# Fitting a nanobody to a lipocalin-like protein

The surface the binder covers is built mostly of β-strands, where glycines and hydrophobic side chains lie among acidic residues. It belongs to a lipocalin-like domain-containing protein from Reichenbachiella, and the binder is a 113-residue nanobody.

Target: MKKLNSKVKYTVLGLIAILVAVSMSSCDDETELEVKLFIEGTWNATSVTGGVSDDDGDGVSGTDEDPDWSITFNDDSYTVDGDAIIEGNGSYTVDGDKITLDPENGSPTSWKVEDINADYMRASYTDEGDDGSATIEIEFDKQ

Starting binder: QVQLQESGGGLVQPGGSLRLSCAASGTLKRPNAMGWYRQAPGKERELVASIIGHTFRLYAESVEGRFTISRDNVKNTLYLQMNSLKPEDTAMYYCRDLGKTSWGQGTQVTVSS

Structure prediction before any mutation:
């Protein structure tokens, strides 16, 4: 059993190392391709989870499971309909797993695409301050 | 950085209401998280409410259902509507743009009969 466990550990570690290396390289390229492939169109927000914390460990968090807004990407621009957490309208760019939103009235933000396919997207944003942070994660369904 | 000025505090009876205001000057980053903190005498400062963007509101358990945070982006002003006030809500109240500003002078809320 100990020898078999050592063989299993070695094999599992080897497979994990290969999967991590392939995933890291493939994920970056595949994520950008997937974003560019699927991003165009209208996405309805279905869940917004957010948290605010400070360096003292005090914070608040919560989820809105029934947001009522959408974002539409078309070519190099985006528009927002409803009471969105995202400022828009404006332009966007895709670089790797990141979408940068540059609103006509406001400052650019960079959103990490955590998951995207033909029907679903999950994206996140972190705003770091001097002694606190805010995080936001949004799930979308495609219209 | 952004300068913030709190106002609207005062003396109120238990069960009463107050609306705090926080006027901001300068450029705010997006999506910006703003919040209200409070500090009672001899206690640590605590975050009681935060708003991210225009509509995503977060509350500490002790104030949920009684306090409402909101903002007016045209006036560049953050609000805290406080209803059903209790003596334990007595504190100095501060607004912040999430860790990016120094603490201001605050506005005192005192709830006593």
């Amino acid at each position: 059993m100990k020898k078999l466990n050592s063989k299993v550990k070695y094999t599992v570690l080897g497979l994990i190392a290969i999967l991590v290396a392939v995933s890291m390289s493939s994920c970056d390229d595949e994520t950008e391709l997937e974003v560019k492939l699927f991003i165009e169109g209208t996405w309805n927000a279905t869940s917004v989870t957010g948290g605010v914390s400070d360096d003292d460990g005090d914070g608040v968090s919560g989820t809105d499971e029934d947001p009522d807004w959408s974002i539409t990407f078309n070519d190099d621009s985006y528009t927002v309909d409803g009471d969105a957490i995202i400022e828009g309208n404006g332009s966007y760019t895709v670089d790797g797993d990141k979408i940068t939103l540059d609103p006509e009235n406001g400052s650019p933000t960079s959103w990490k695409v955590e998951d995207i396919n033909a029907d679903y997207m999950r994206a996140s944003y972190t705003d770091e301050g001097d002694d606190g942070s805010a995080t936001i994660e949004i799930e979308f369904d495609k219209q | 950085q952004v300068q913030l000025q709190e106002s609207g505090g005062g003396l109120v009876q238990p069960g009463g209401s107050l609306r705090l205001s926080c006027a901001a000057s300068g450029t705010l980053k997006r999506p910006n998280a703003m919040g209200w903190y409070r500090q009672a005498p001899g206690k640590e400062r605590e975050l009681v409410a935060s708003i991210i963007g225009h509509t995503f509101r977060l509350y500490a358990e002790s104030v949920e259902g009684r306090f409402t945070i909101s903002r007016d982006n045209v006036k560049n002003t953050l609000y805290l509507q406080m209803n059903s006030l209790k003596p334990e809500d007595t504190a100095m109240y501060y607004c912040r743009d999430l860790g990016k500003t120094s603490w201001g002078q605050g506005t005192q809320v005192t709830v006593s009969s």

All structures and effects on binding here come from computation, not experiment. Numbering runs sequentially along each chain, without an antibody scheme. Mutations are always in the binder, and each design builds on the best so far, the incumbent.

## 1. Pro31 to Ile

With Pro31 to Ile in CDR1, predicted affinity increases. Proline touches only the target's Thr109, while isoleucine also reaches Trp111 and Tyr125. A branched hydrocarbon plausibly suits this aromatic patch. This design becomes the incumbent.

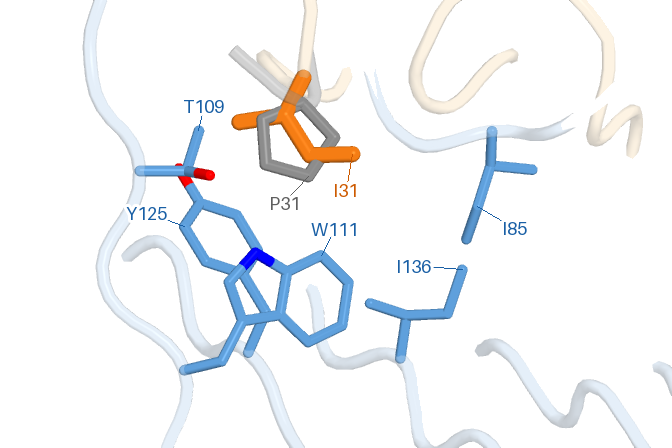
Pro31 to Ile near Thr109, Trp111 and Tyr125, with the old side chain gray, the new one orange and target residues blue. Dashes in these pictures mark polar contacts in a single prediction; the discussion ignores those that don't recur across predictions.

## 2. Arg30 to Asn, Leu98 to Ile

The binder bearing Arg30 to Asn in CDR1 and Leu98 to Ile in CDR3 is predicted to outperform the incumbent. Position 30 gives up a salt bridge to the target's Glu87 but still touches it, meets Gly106 and hydrogen-bonds to the Ser107 backbone. Position 98 moves from the target's Gly132, Ser133 and Ala134 to hydrophobic Val52. Either mutation could be responsible, and both carry forward.

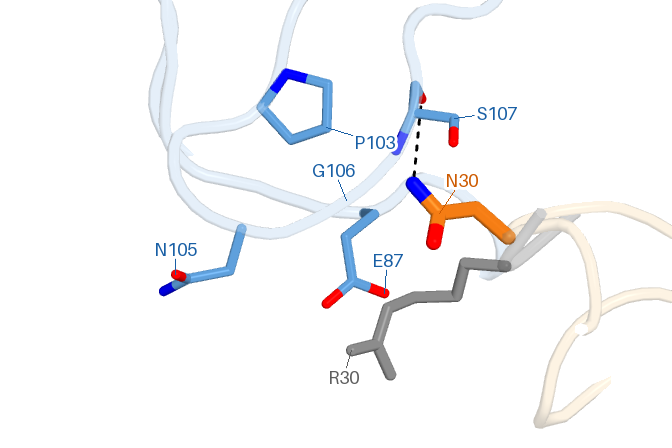
Arg30 to Asn near the target's Glu87, Gly106 and Ser107.

## 3. Asn30 to Arg, Ala33 to Ile

My read on Asn30 to Arg with Ala33 to Ile, both in CDR1, is a probable loss in predicted affinity. Arginine trades the target's Gly106 and Ser107 for a salt bridge to Asp83, and isoleucine presses on Val52 and Ala134, which alanine only grazed. However, the binder shifts, and its Ile52 loses the target's Gly50 and Val52. The new contacts may come at the expense of older ones. Neither mutation stays.

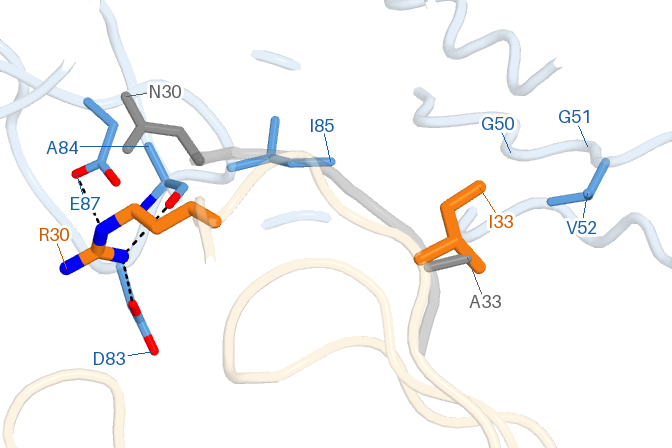
Asn30 to Arg and Ala33 to Ile near the target's Val52, Asp83 and Glu87, with the old binder overlaid on the new pose.

## 4. Gly99 to Leu

With Gly99 to Leu in CDR3, affinity is expected to stay put. Leucine keeps the backbone hydrogen bonds to the target's Asp130 and Asp131 and adds contact with Asp127, Gly132 and Ser133. Losses at the binder's Asn30 and Ile52 may offset this. The incumbent stands.

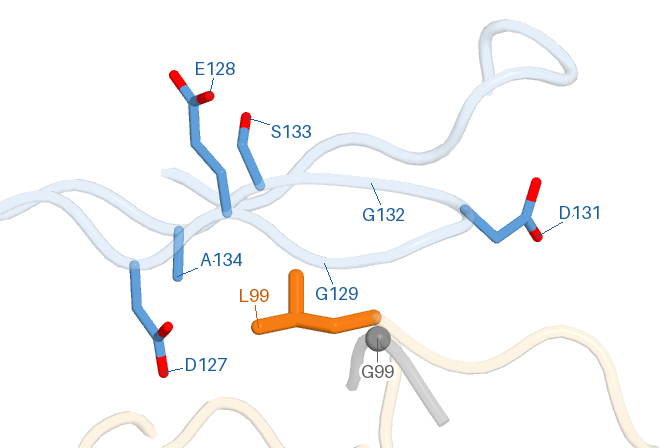
Gly99 to Leu near the target's Asp127, Gly132 and Ser133.

## 5. Phe56 to Trp, Tyr59 to Thr

The binder bearing Phe56 to Trp and Tyr59 to Thr, both in CDR2, falls far below the incumbent in prediction. Phe56 had rested against the target's Val48, Thr49, Gly50, Ile85 and Ile136, while Tyr59 only brushed Val60. The mutant cannot be placed reliably. Tryptophan may be too bulky, but the pair leaves the cause uncertain. Both are dropped.

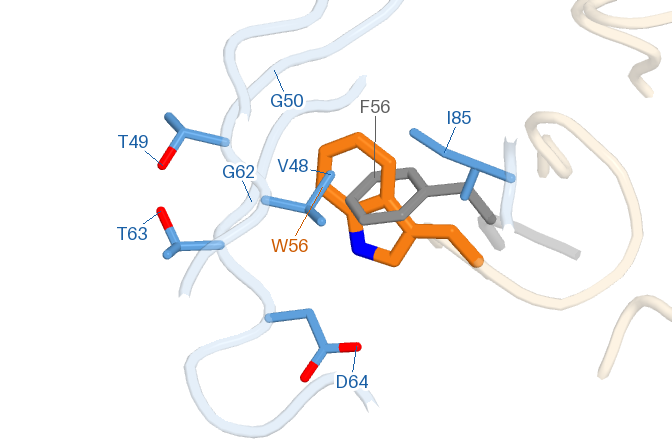
Phe56 to Trp near the target's Val48, Gly50 and Ile85.

## 6. Lys29 to Arg

I read Lys29 to Arg in CDR1 as making no real difference to predicted affinity. Both positive side chains form a salt bridge with the target's Asp127. Lysine stays.

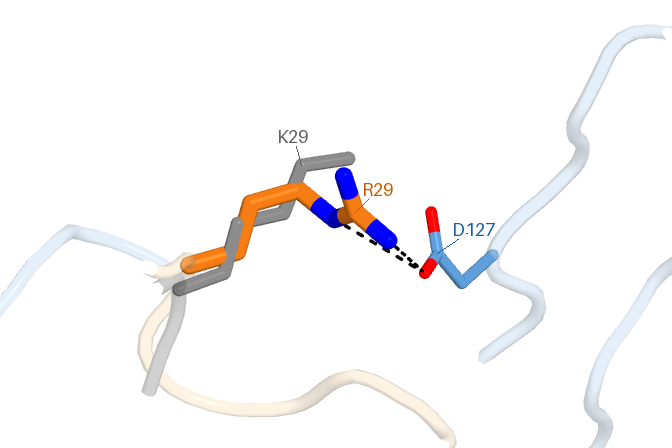
Lys29 to Arg beside the target's Asp127.

## 7. Phe56 to Tyr

With Phe56 to Tyr, predicted affinity decreases sharply. No dependable binding arrangement emerges, so new contacts cannot be read. The only addition is a hydroxyl, suggesting that the site around the target's Val48 and Ile85 tolerates extra length or polarity poorly. Phenylalanine stays.

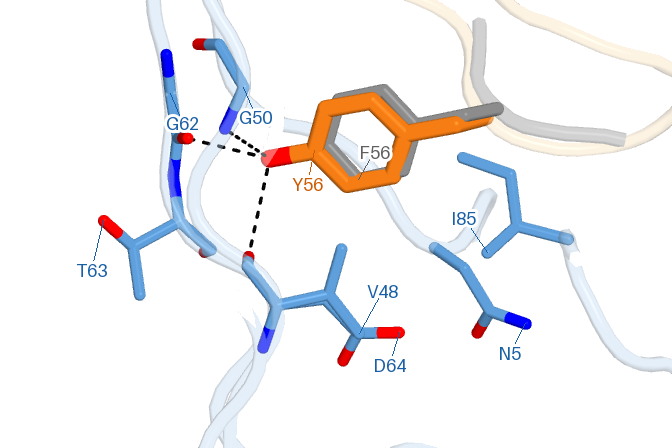
Phe56 to Tyr near the target's Val48, Gly62 and Ile85.

## 8. Tyr59 to Val, Arg96 to Lys

The binder bearing Tyr59 to Val in CDR2 and Arg96 to Lys in CDR3 is predicted to perform like the incumbent. Valine, like tyrosine, merely skims the target's Val60, and lysine preserves the salt bridge to Asp131. Neither is kept, but the apparent tolerance at 59 points toward tryptophan as the problem in design 5.

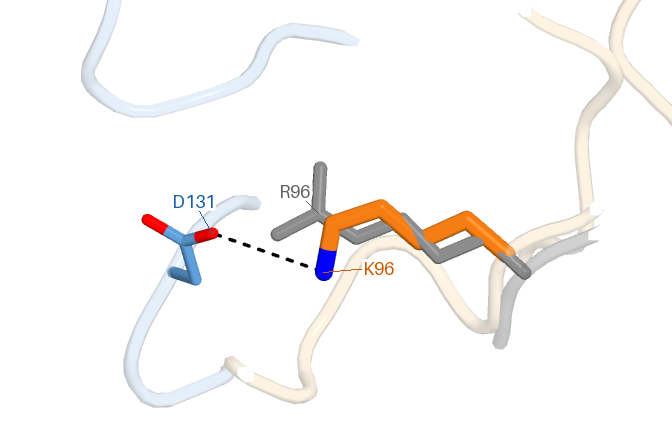
Arg96 to Lys beside the target's Asp131.

## 9. Lys29 to Gly

My read on Lys29 to Gly is that predicted affinity hardly changes. The salt bridge to the target's Asp127 disappears, with no lasting contact in its place. It apparently contributes little, as is common when water competes for the charges. The incumbent remains.

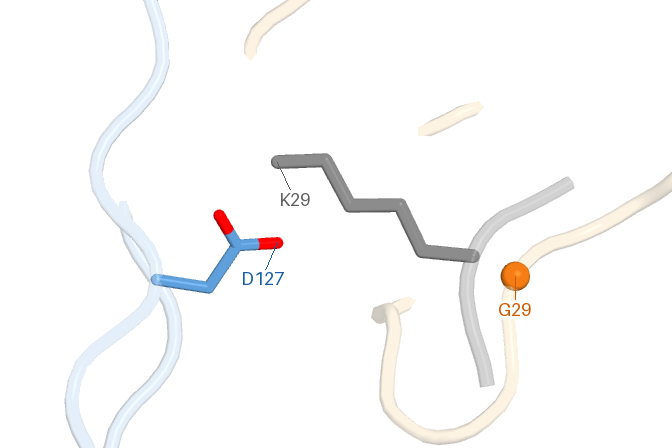
Lys29 to Gly near the target's Asp127.

## 10. Ile52 to Asn

With Ile52 to Asn in CDR2, affinity is expected to drop steeply. Isoleucine touches the target's Gly50, Val52, Ile85 and Ile136. Asparagine keeps only the last two, and the binder shifts. An amide likely pays for shedding water among hydrocarbons that offer no hydrogen bonds in return. Isoleucine stays.

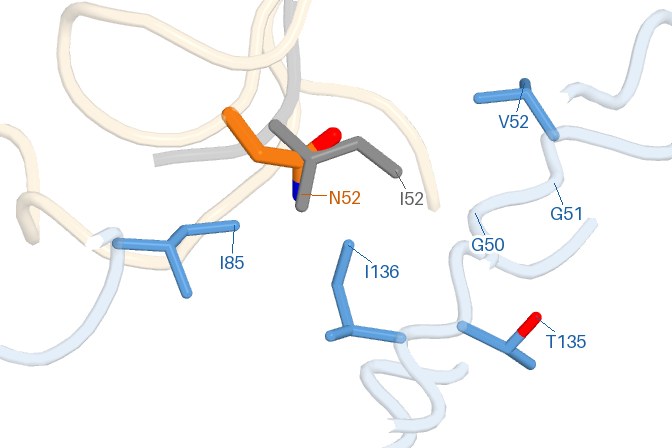
Ile52 to Asn near the target's Gly50, Val52, Ile85 and Ile136.

## 11. Gly99 to Val, Thr101 to Asn

The binder bearing Gly99 to Val and Thr101 to Asn, both in CDR3, beats the incumbent in prediction. Valine gives up glycine's backbone hydrogen bonds but lies against the target's Asp127, Glu128 and Ser133. Asparagine hydrogen-bonds to Asp131, which threonine scarcely reached. The binder's Arg96 exchanges its Asp131 salt bridge for a bond to that residue's backbone. The loop may fit better overall, though the credit cannot be divided. Both mutations carry forward.

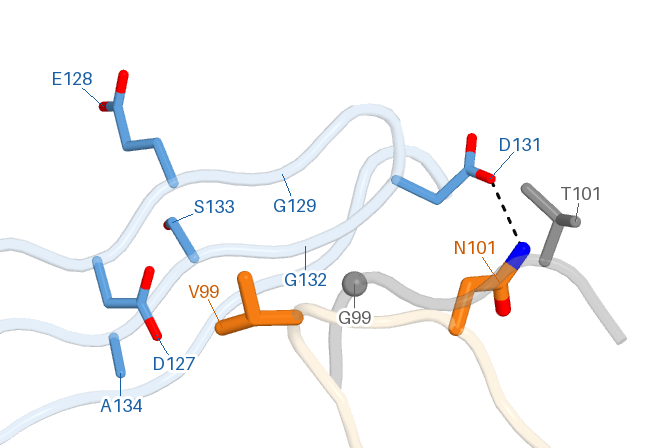
Gly99 to Val and Thr101 to Asn near the target's Asp127, Glu128, Asp131 and Ser133.

## 12. Ile98 to Asp

I read Ile98 to Asp as a large loss in predicted affinity. Isoleucine sits against the target's Val52, which aspartate hardly reaches, and the binder's framework Tyr37 loses its hydrogen bond to Asp54. A carboxylate probably suits neither the valine nor the acidic surroundings. The mutation is dropped.

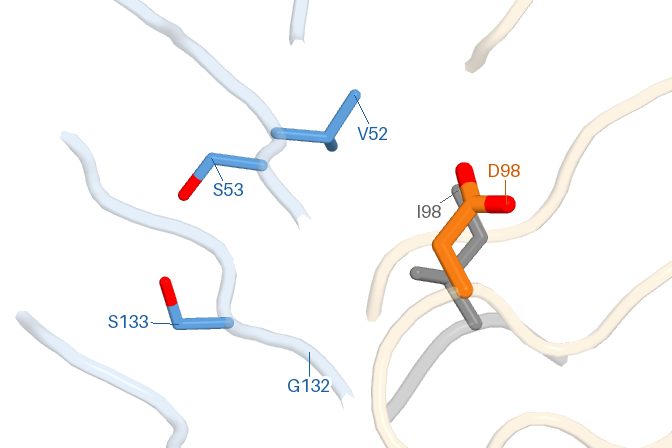
Ile98 to Asp near the target's Val52, Gly132 and Ser133.

## 13. Val99 to Lys, Asn101 to Ser

With Val99 to Lys and Asn101 to Ser, predicted affinity decreases. Lysine forms a salt bridge to the target's Asp127 and restores the backbone bonds, while serine still hydrogen-bonds to Asp131. Elsewhere, the binder's Lys29 loses Asp127, Ile52 loses Gly50, and Arg96 loses its bond to the Asp131 backbone. The new salt bridge may merely replace an old one, though either mutation could cause the decline. The incumbent stands.

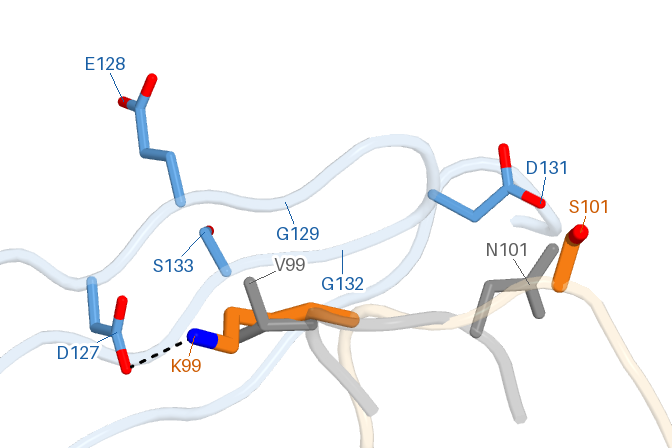
Val99 to Lys and Asn101 to Ser near the target's Asp127 and Asp131, with the old binder overlaid on the new pose.

## 14. Phe56 to Tyr

The current binder bearing Phe56 to Tyr is predicted to underperform the incumbent by a wide margin. This time the model shows tyrosine hydrogen-bonding to the target backbone at Val48, Gly50 and Gly62, while the binder's Ile52 loses Ile85. Those bonds perhaps fail to repay the cost of accommodating the hydroxyl. Tyrosine is again dropped.

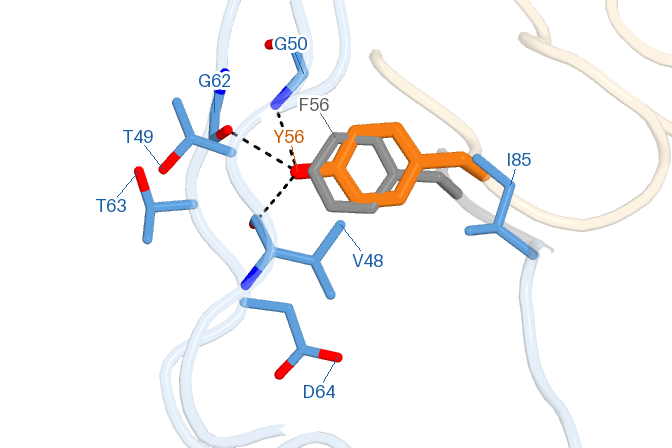
Phe56 to Tyr near the target's Val48, Gly50 and Gly62.

## 15. Asn30 to Gln

My read on Asn30 to Gln is no real change in predicted affinity. Asparagine touches the target's Glu87, Gly106 and Ser107, while the longer glutamine hydrogen-bonds to the backbone of Glu87 and Ser107. Either amide seems to suit these loops. Asparagine stays.

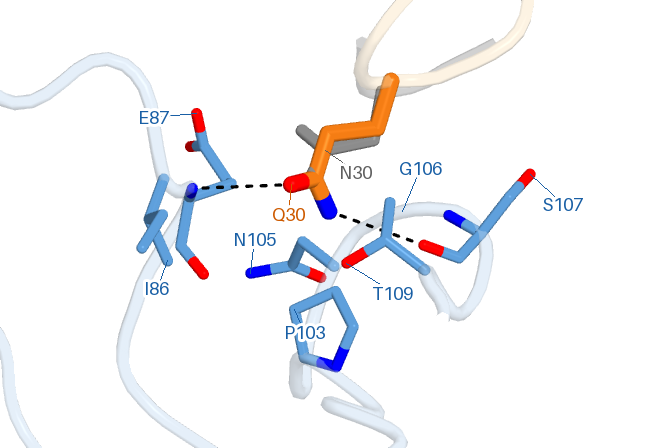
Asn30 to Gln near the target's Glu87, Gly106 and Ser107.

## 16. Phe56 to Ile

With Phe56 to Ile, affinity is expected to increase. Isoleucine lets go of the target's Thr49 and Gly50 but retains Val48, Ile85 and Ile136. Contacts alone do not explain the gain, though a smaller nonpolar side chain may settle more easily here. This design becomes the incumbent.

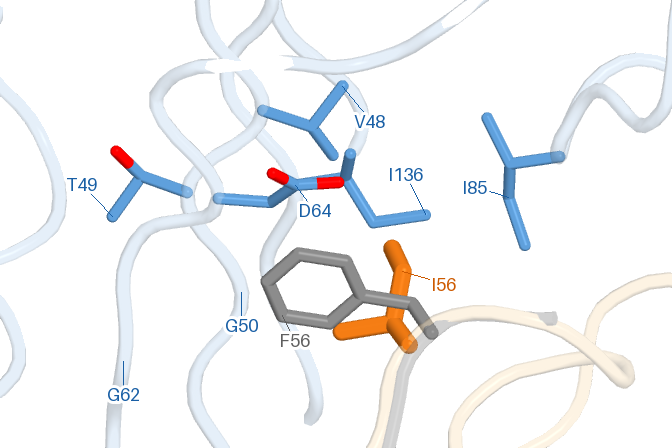
Phe56 to Ile near the target's Val48, Ile85 and Ile136.

## What this target wants

The best design is the last, carrying Asn30, Ile31, Ile56, Ile98, Val99 and Asn101. It is predicted to bind far better than the starting nanobody, with a confidently modelled interface.

Final binder: QVQLQESGGGLVQPGGSLRLSCAASGTLKNINAMGWYRQAPGKERELVASIIGHTIRLYAESVEGRFTISRDNVKNTLYLQMNSLKPEDTAMYYCRDIVKNSWGQGTQVTVSS

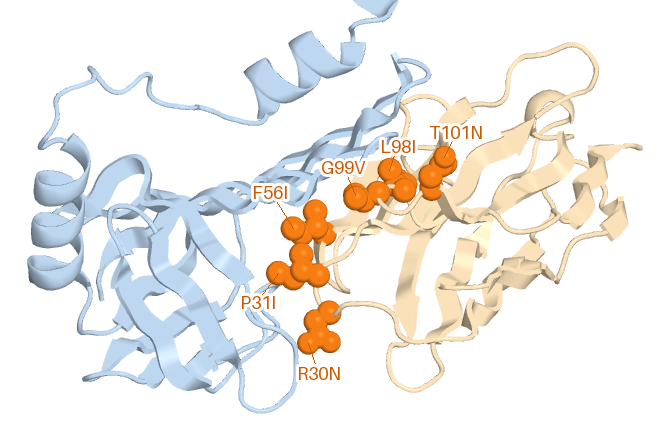
The final complex, with the target pale blue, the binder pale orange and side chains that differ from the start as orange spheres.

The predictions favor branched hydrocarbons at the heart of the interface. The binder's Ile31 meets the target's Trp111 and Tyr125, Ile52 and Ile98 share the target's Val52, and Ile56 covers Val48, Ile85 and Ile136. The binder's Leu47 and Leu58 also lie along the target's glycine-rich strands, but were never varied.

Around these, the predictions favor a neutral amide at binder position 30, and Val99 together with Asn101 against the acidic stretch from Asp127 to Asp131. Positions 29 and 59 appear permissive.

They argue against polar or charged replacements at binder positions 52 and 98, and against tyrosine, and probably tryptophan, at 56. Even on this acidic target, an extra salt bridge or hydrogen bond does not guarantee a predicted gain.